An arginine projected from a helix of the target, an HTH cro/C1-type domain-containing protein from Cyanobacteriota, and met acidic side chains on the light chain of the binder, an antibody Fv.

Target sequence: MSIHKQIINQPEIGQFIYEIRLVMGLTQEELAIILGVTLPTVNRWENGHNKPSKLAVQQIEVLVEKLGEKGQKILAKYHLAT

Starting Fv: VH: EVKLEESGGGLVQPGRSMKLSCVASGFDFSKYSMNWVRQSPEKGLEWIAQINKSSPKKETYYSDSVKGRFTISRDDSKSSVYLQMKNLRSEDMGIYYCTWSYGNKENWGQGTSVTVSS VL: DVVMTQTPLSLPVSLGDQASISCRSSQSLVDDGGETQLHWYLQKPGQSPKLLIHRASNRQSGVPDRFSGSGSGTDFTLKISRVEAEDLGVYFCSQDEHSPYTFGGGTKLELK

A model of the two together, with the target as the first chain:
């Protein structure tokens, strides 16, 4: 389901991003490159400093969709259904 | 109350090695990134290294000034982060702090002093 | 690396004075969501730095309202409306938008 339609706060969004990144086998730096953001930006999300922008959330949704069932399990864990 | 306590500094000759430790308390250490920052009169505050929370990738990041010489590591069972410093130079002299942050909170330890002198 | 330039290097004041400290970055500190990743620290004598203001203008808990931060993009200012003795020390700006994290050189707020 669509992540960008859900109001999700810290700490949940940071942990969600961390789990998606681990399933994809990515470092923070590699995820930052994919999303077109800085490494510190991904670090800030995962460490609860702020939330991803709407655009970043939409990009993460695309990555989650590519993970198929693995992505859907993580979405369900965080109750990210609209 | 978050506490960070550095140790292991002292006097060291150029070219030698030293290992700094930082013991953390007051938070779930295994879930957070940790950093080392140093302070010297000549260069001021410099970020040195970061270690992310534990994962199979064991992500670490270093400033260019220490890459290949310093190694950051962590032991979650001891709530500790370490900085192994090899081939020390005079420009490595300073006070070394470990730091933690989450949300709008941030804590620095008291620092441990590293003097590089012949 | 993003260069953080603070002015002045030393700011002598009398107690009760207004103080203004400038920080300029060599690159924009605005992140992907439009937030400014510029922070201010105070280091009192004999102490480690302590976070004072995060994201340009947000005071940390316990920081008096005589401290205010402003600016965006590359130009930032920290103001103290009425300096008290407890405000003396070295002020640093920092950025965590770009790798590596970098700090300004510091501004020493001191009695005349």
């Amino acid at each position: 389901m669509s992540i960008h339609k859900q109001i999700i706060n810290q700490p949940e969004i940071g942990q969600f991003i961390y789990e998606i990144r681990l399933v994809m086998g990515l470092t923070q730096e590699e995820l930052a490159i994919i999303l077109g953001v800085t490494l510190p930006t991904v670090n800030r999300w995962e460490n609860g400093h702020n939330k991803p922008s709407k655009l970043a959330v939409q990009q993460i949704e695309v990555l989650v969709e590519k993970l198929g069932e693995k992505g859907q399990k993580i979405l369900a864990k965080y109750h990210l259904a609209t | 109350e978050v506490k960070l306590e550095e140790s292991g500094g002292g006097l060291v000759q150029p070219g030698r090695s030293m290992k700094l430790s930082c013991v953390a308390s007051g938070f779930d250490f295994s879930k957070y990134s940790m950093n080392w920052v140093r302070q010297s009169p000549e260069k001021g505050l410099e970020w040195i290294a970061q270690i992310n929370k534990s994962s199979p990738k064991k992500e670490t990041y270093y400033s260019d000034s220490v890459k290949g010489r310093f190694t950051i590591s962590r032991d979650d069972s001891k709530s500790s982060v370490y900085l192994q410093m090899k081939n020390l130079r005079s420009e490595d002299m300073g006070i070394y702090y470990c730091t933690w942050s989450y949300g709008n909170k941030e804590n620095w330890g008291q620092g441990t002093s590293v003097t590089v002198s012949s | 690396d993003v260069v953080m330039t603070q002015t002045p290097l030393s700011l002598p004041v009398s107690l009760g004075d207004q103080a203004s400290i400038s920080c300029r970055s060599s690159q924009s500190l605005v992140d992907d969501g439009g937030e400014t990743q510029l922070h201010w620290y105070l280091q009192k004598p004999g102490q480690s730095p302590k976070l004072l203001i995060h994201r340009a203008s947000n005071r940390q808990s316990g920081v008096p309202d005589r401290f205010s931060g402003s600016g965006s993009g590359t130009d930032f200012t920290l103001k103290i409306s009425r300096v008290e003795a407890e405000d003396l020390g070295v002020y640093f700006c920092s950025q965590d938008e770009h790798s590596p994290y970098t700090f300004g050189g510091g501004t020493k707020l001191e009695l005349k």

Every structure, and every judgment that a replacement strengthened, weakened or preserved binding, came from computation rather than measurement. Binder residues carry H: or L: for the heavy or light chain, target residues have no prefix, and numbering is sequential along each chain rather than by an antibody scheme.

In the starting model that arginine, Arg44, formed salt bridges with L:Asp31 and L:Glu97, while the heavy chain reached Tyr18, Arg21, Gln28 and Asn47. Each variant was made from, and compared with, the best design so far, called the parent.

Once L:Q37Y was introduced in CDR-L1, the predicted interaction weakened. Tyrosine lay against Arg44 as glutamine had and added a hydrogen bond to Asn50. However, H:Ser54 lost its bond to Tyr18 and H:Lys57 its bond to the Gly25 backbone, which may have outweighed the local gain. The starting design remained the parent.

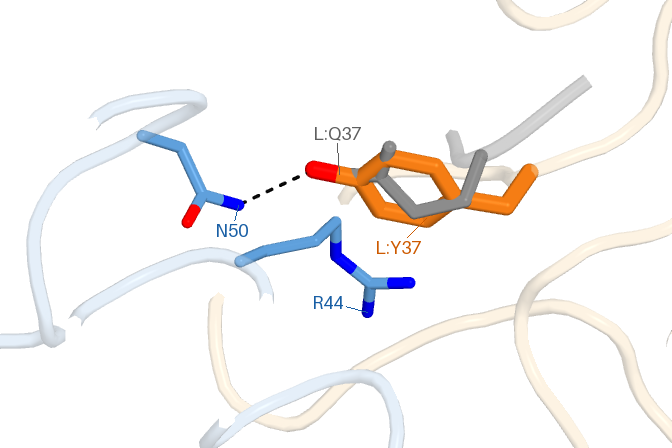
L:Q37Y beside Arg44 and Asn50, with the old side chain gray, the new one orange and target residues blue. Only one of the repeated predictions is pictured each time, with dashes for its possible hydrogen bonds; the text goes by what most predictions agree on, which may be fewer bonds.

The modelled interaction between the target and the L:E97P variant suffered badly. This CDR-L3 glutamate had paired with Arg44 and hydrogen-bonded to Thr41 and, through its backbone, Thr38. Proline only grazed the site, probably because it has neither a carboxylate nor a backbone NH. New bonds from L:Asp32 to those threonines did not compensate.

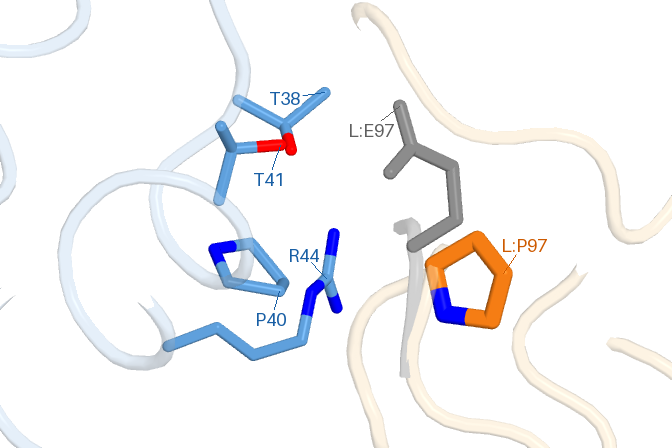
L:E97P with Thr38, Pro40, Thr41 and Arg44.

H:E59Y, applied to CDR-H2, yielded a much looser predicted binder. Tyrosine still rested on Thr27 but gave up the salt bridge to Arg21 and the hydrogen bond to the Gln28 backbone. A neutral ring was apparently no substitute for the charge pair.

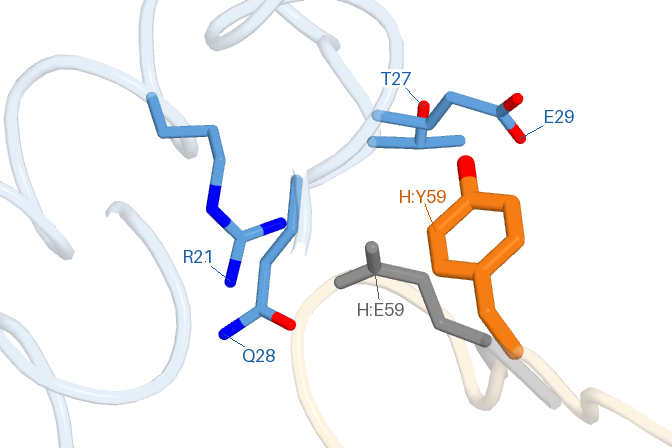
H:E59Y with Arg21, Thr27, Gln28 and Glu29.

H:N52T, in the same loop, made the Fv bind worse in the prediction. Asparagine had hydrogen-bonded to Gln28, which threonine scarcely reached. The shorter, branched side chain seemed poorly shaped for that gap, and neighbouring loop contacts shifted too.

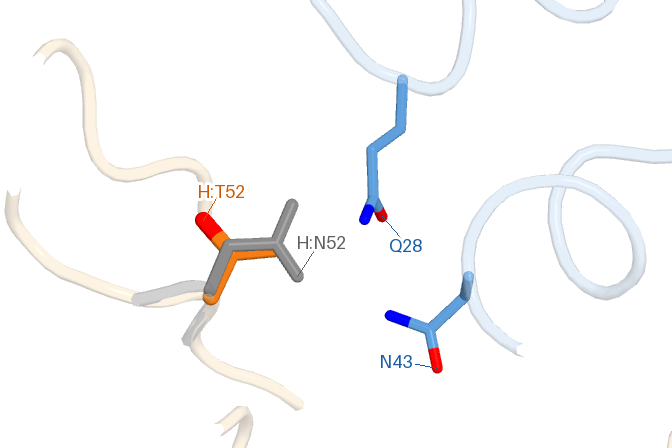
H:N52T near Gln28 and Asn43.

With H:Y102S in CDR-H3, the computed interaction weakened. The ring had covered Asn47 and Gly48, whereas serine only brushed His49. Lost packing was a plausible cause, although the bond from H:Asn52 to Gln28 also disappeared.

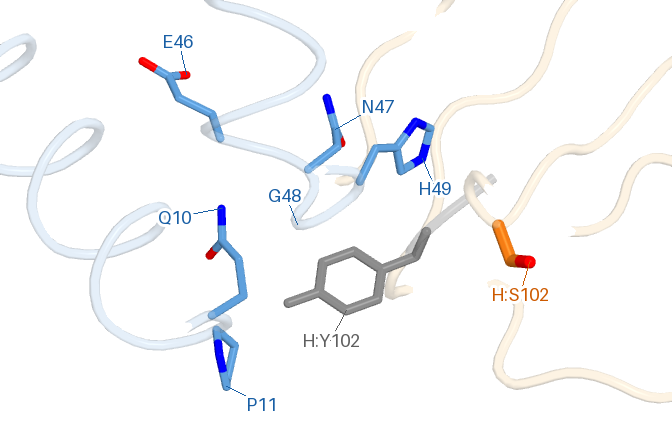
H:Y102S with Glu46, Asn47, Gly48 and His49.

Predicted binding of the L:D32Y variant suffered. In CDR-L1, tyrosine kept the contact with Val37 and reached Ala56, but forfeited the aspartate's hydrogen bond to Ser53. The extra nonpolar contact appeared to be worth less than the polar one it displaced.

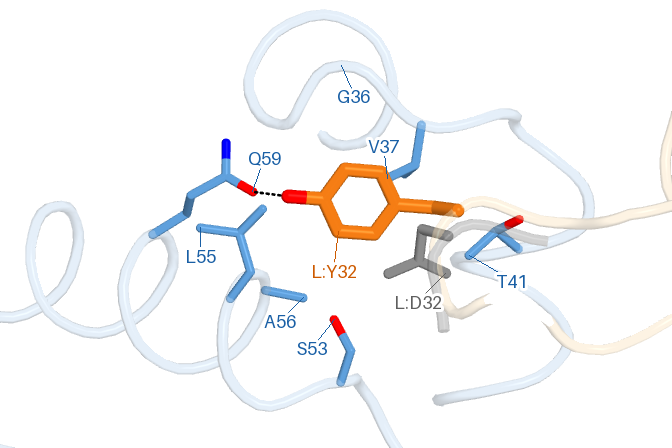
L:D32Y with Val37, Thr41, Ser53 and Ala56.

H:S54A yielded a binder predicted to be about equivalent to the parent. This CDR-H2 residue bonded to Tyr18 through its backbone, and alanine did the same, suggesting that the hydroxyl was dispensable. The replacement was not kept.

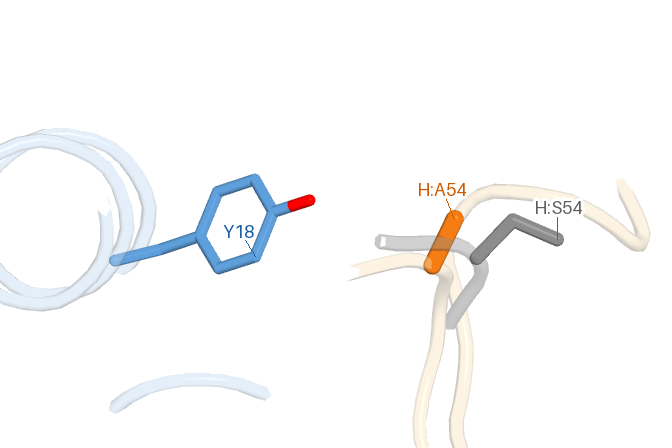
H:S54A beside Tyr18.

H:P56R made the Fv bind better in the prediction. Proline had made no lasting contact from this CDR-H2 position. Arginine lay against Tyr18 and hydrogen-bonded to Gln15 and the Glu46 backbone, so its length and donor-rich tip probably both helped. The loop also changed partners: H:Asn52 moved from Gln28 to Asn47, and H:Lys53 from Tyr18 to Asn47. This variant became the parent.

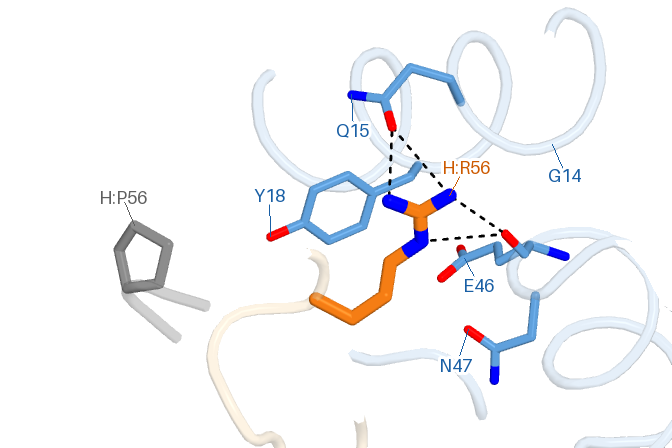
H:P56R with Gln15, Tyr18, Glu46 and Asn47, the old binder laid onto the new pose.

Once H:Y102R was introduced, the modelled interaction persisted essentially unaltered. In this parent the tyrosine leaned on His49 instead of Asn47 and Gly48, and arginine touched His49 only lightly. The ring may have mattered less in the new pose, or a new bond from H:Tyr61 to Asn43 may have offset its loss. Tyrosine was retained.

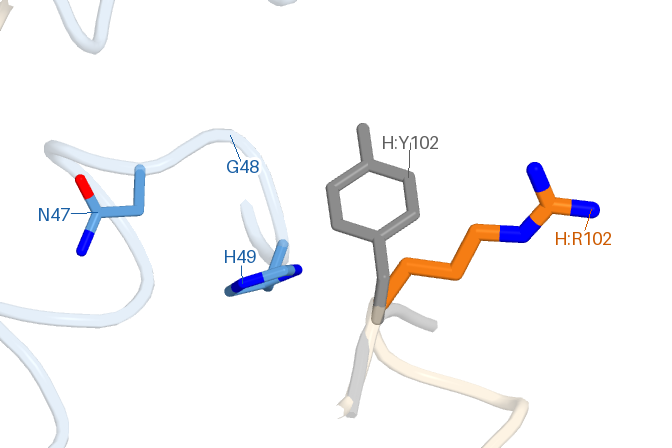
H:Y102R with Asn47, Gly48 and His49.

The computed interaction with the H:N52K variant suffered greatly. Lysine exchanged the hydrogen bond to Asn47 for bonds to Gln28 and Asn43, while H:Gln50 lost Asn43 and H:Arg56 lost Gln15. Taken with the threonine result, this suggested that asparagine's size and amide suited the position in either pose.

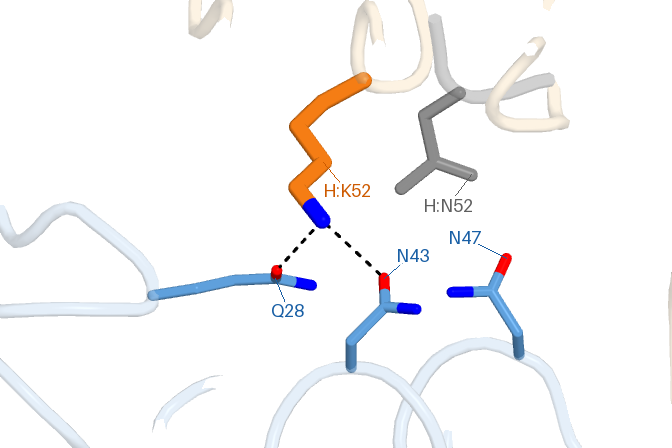
H:N52K with Gln28, Asn43 and Asn47.

L:D32V, applied to the parent, yielded a far looser binder in the model. Aspartate had rested against Trp45 and hydrogen-bonded to the side chain and backbone of Ser53; valine met only Val37. As with tyrosine here, losing the polar hold on Ser53 was the likely cost.

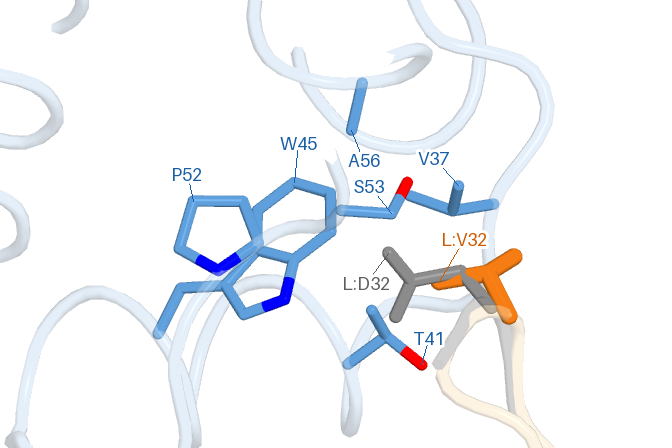
L:D32V with Val37, Trp45 and Ser53.

L:H98L, in CDR-L3, made predicted binding worse. Histidine and leucine both merely skimmed Thr38 and Pro40, so their own contacts did not explain the result. The effect may have passed through neighbouring L:Glu97, which lost its side-chain bonds to Thr38 and Thr41.

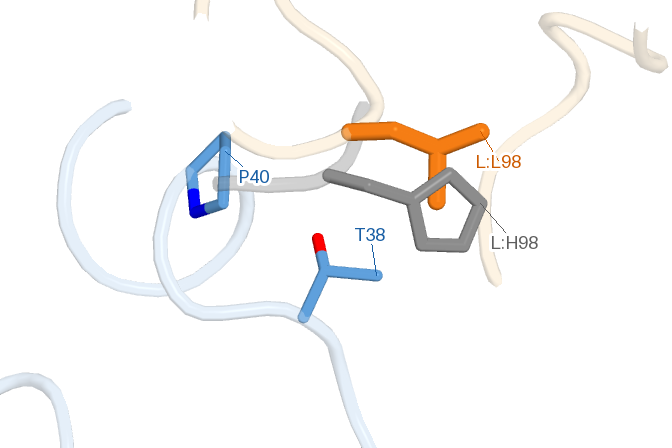
L:H98L near Thr38 and Pro40.

After L:Y101S was introduced in that loop, the predicted interaction weakened sharply. Tyrosine had packed against Pro40, and serine held no stable contact. Aromatic faces fit well against proline rings, and serine was presumably too small to supply such a surface.

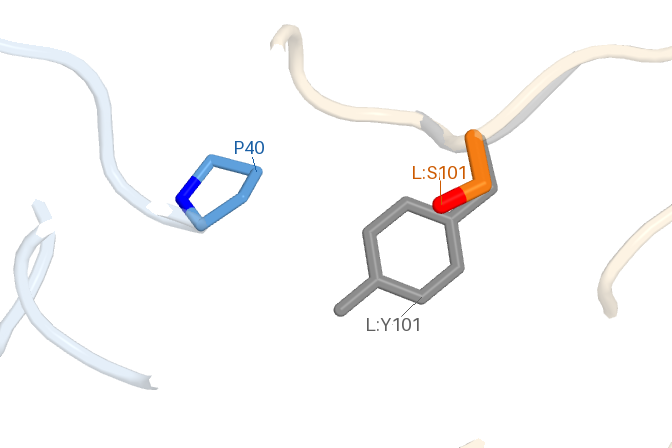
L:Y101S beside Pro40.

Modelled binding of the L:D96Q variant suffered heavily. The backbone hydrogen bond from this CDR-L3 position to Arg44 survived, leaving no direct explanation. Removing negative charge near the arginine may have mattered, as may the distant losses of H:Asn52 with Asn47 and H:Arg56 with Gln15.

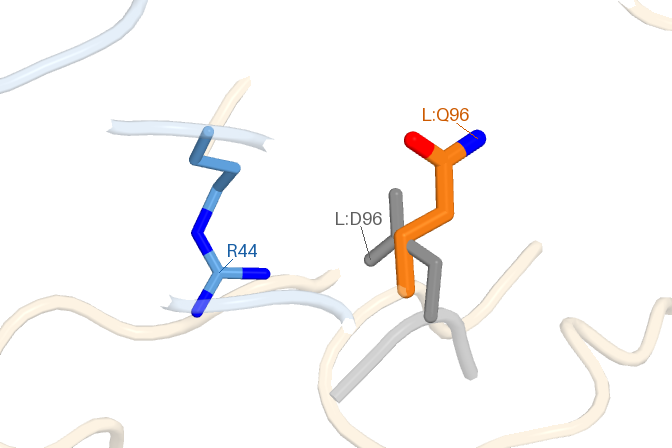
L:D96Q beside Arg44.

L:S99Y, also in CDR-L3, yielded a much looser predicted binder. Tyrosine extended serine's contact with Pro40 to Leu39, but H:Asn52 and H:Lys53 left Asn47, and H:Arg56 lost Gln15. The added bulk may have shifted how the whole Fv sat on the target.

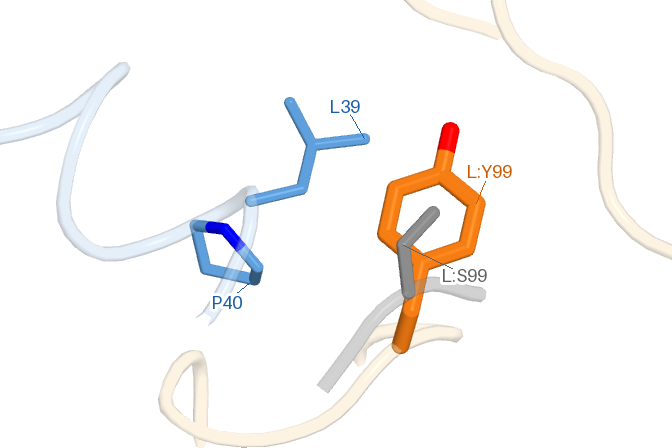
L:S99Y with Leu39 and Pro40.

H:E59M made the Fv bind far worse by computation. Methionine removed a close approach of like charges with Glu46, but also the salt bridge to Arg21, and found no lasting partner. Together with the tyrosine result, this implied that the salt bridge was worth more than any repulsion cost.

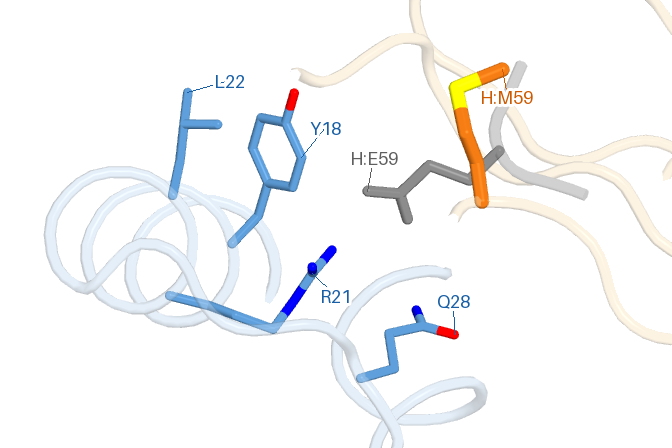
H:E59M with Tyr18, Arg21, Leu22 and Gln28.

Once H:R56Q was introduced, the predicted interaction weakened greatly. Glutamine still lay on Tyr18 and bonded to the Glu46 backbone, but the bond to Gln15 was gone, and H:Asn52 and H:Lys53 released Asn47. Arginine's longer reach, or its positive charge near Glu46, seemed important, and it stayed in the parent.

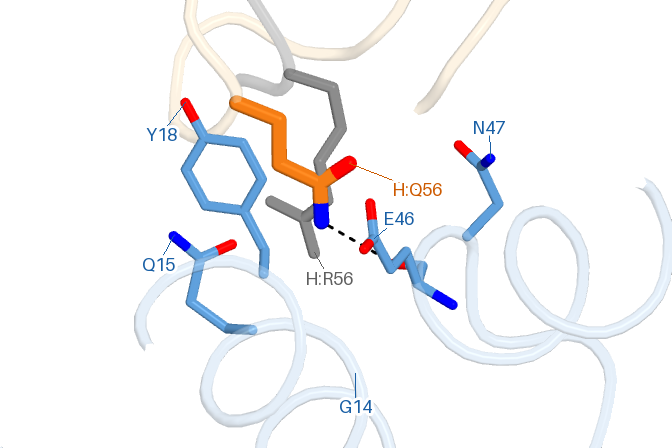
H:R56Q with Gln15, Tyr18, Glu46 and Asn47.

The modelled interaction with the L:Q37Y variant, now built on the parent carrying H:Arg56, benefited. Tyrosine again preserved glutamine's packing on Arg44 and added a hydrogen bond to Asn50. This time no heavy-chain contacts were lost, and the framework residue H:Tyr61 gained a bond to Asn43. The rearranged CDR-H2 apparently accommodated a replacement that the starting design had not. This variant was kept.

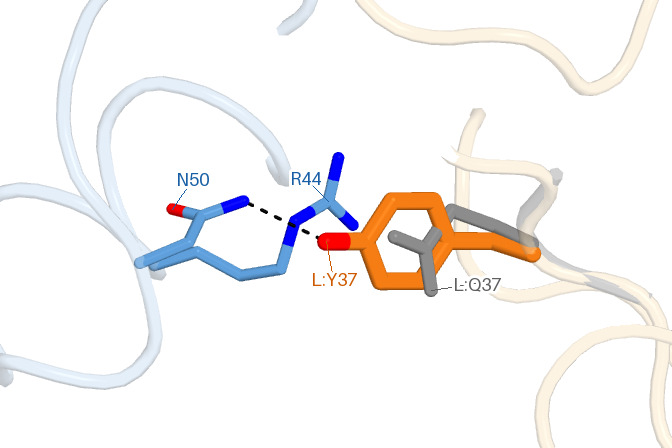
L:Q37Y with Arg44 and Asn50.

The best design overall thus carried H:P56R and L:Q37Y. It was predicted to bind far better than the start, and its interface was modelled with confidence.

Final Fv: VH: EVKLEESGGGLVQPGRSMKLSCVASGFDFSKYSMNWVRQSPEKGLEWIAQINKSSRKKETYYSDSVKGRFTISRDDSKSSVYLQMKNLRSEDMGIYYCTWSYGNKENWGQGTSVTVSS VL: DVVMTQTPLSLPVSLGDQASISCRSSQSLVDDGGETYLHWYLQKPGQSPKLLIHRASNRQSGVPDRFSGSGSGTDFTLKISRVEAEDLGVYFCSQDEHSPYTFGGGTKLELK

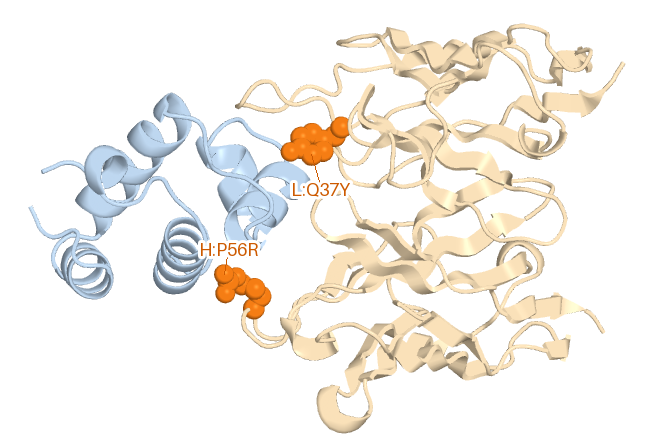
The final complex, with the target pale blue, the binder pale orange and side chains differing from the start as orange spheres.

For this target, the predictions favored acidic, hydrogen-bonding light-chain residues around Arg44: L:Glu97 pairing with it and holding Thr38 and Thr41, L:Asp96 alongside, and L:Asp32 bonding to Ser53. L:Asp31 also paired with Arg44 but was never varied. Aromatic rings were favored at L:Tyr101, against Pro40, and at L:Tyr37, against Arg44 and Asn50, the latter only with H:Arg56 present. On the heavy chain they favored a long cationic donor at H:Arg56 spanning Gln15, Tyr18 and Glu46, a compact amide at H:Asn52, and a carboxylate at H:Glu59 facing Arg21. H:Ser54 tolerated alanine, and H:Tyr102 tolerated arginine in the later pose but not serine in the earlier one.

The predictions disfavored trading the interface carboxylates for neutral side chains, shrinking L:Tyr101, enlarging L:Ser99 and placing leucine at L:His98. New local contacts were favored only where the polar network across both chains held together.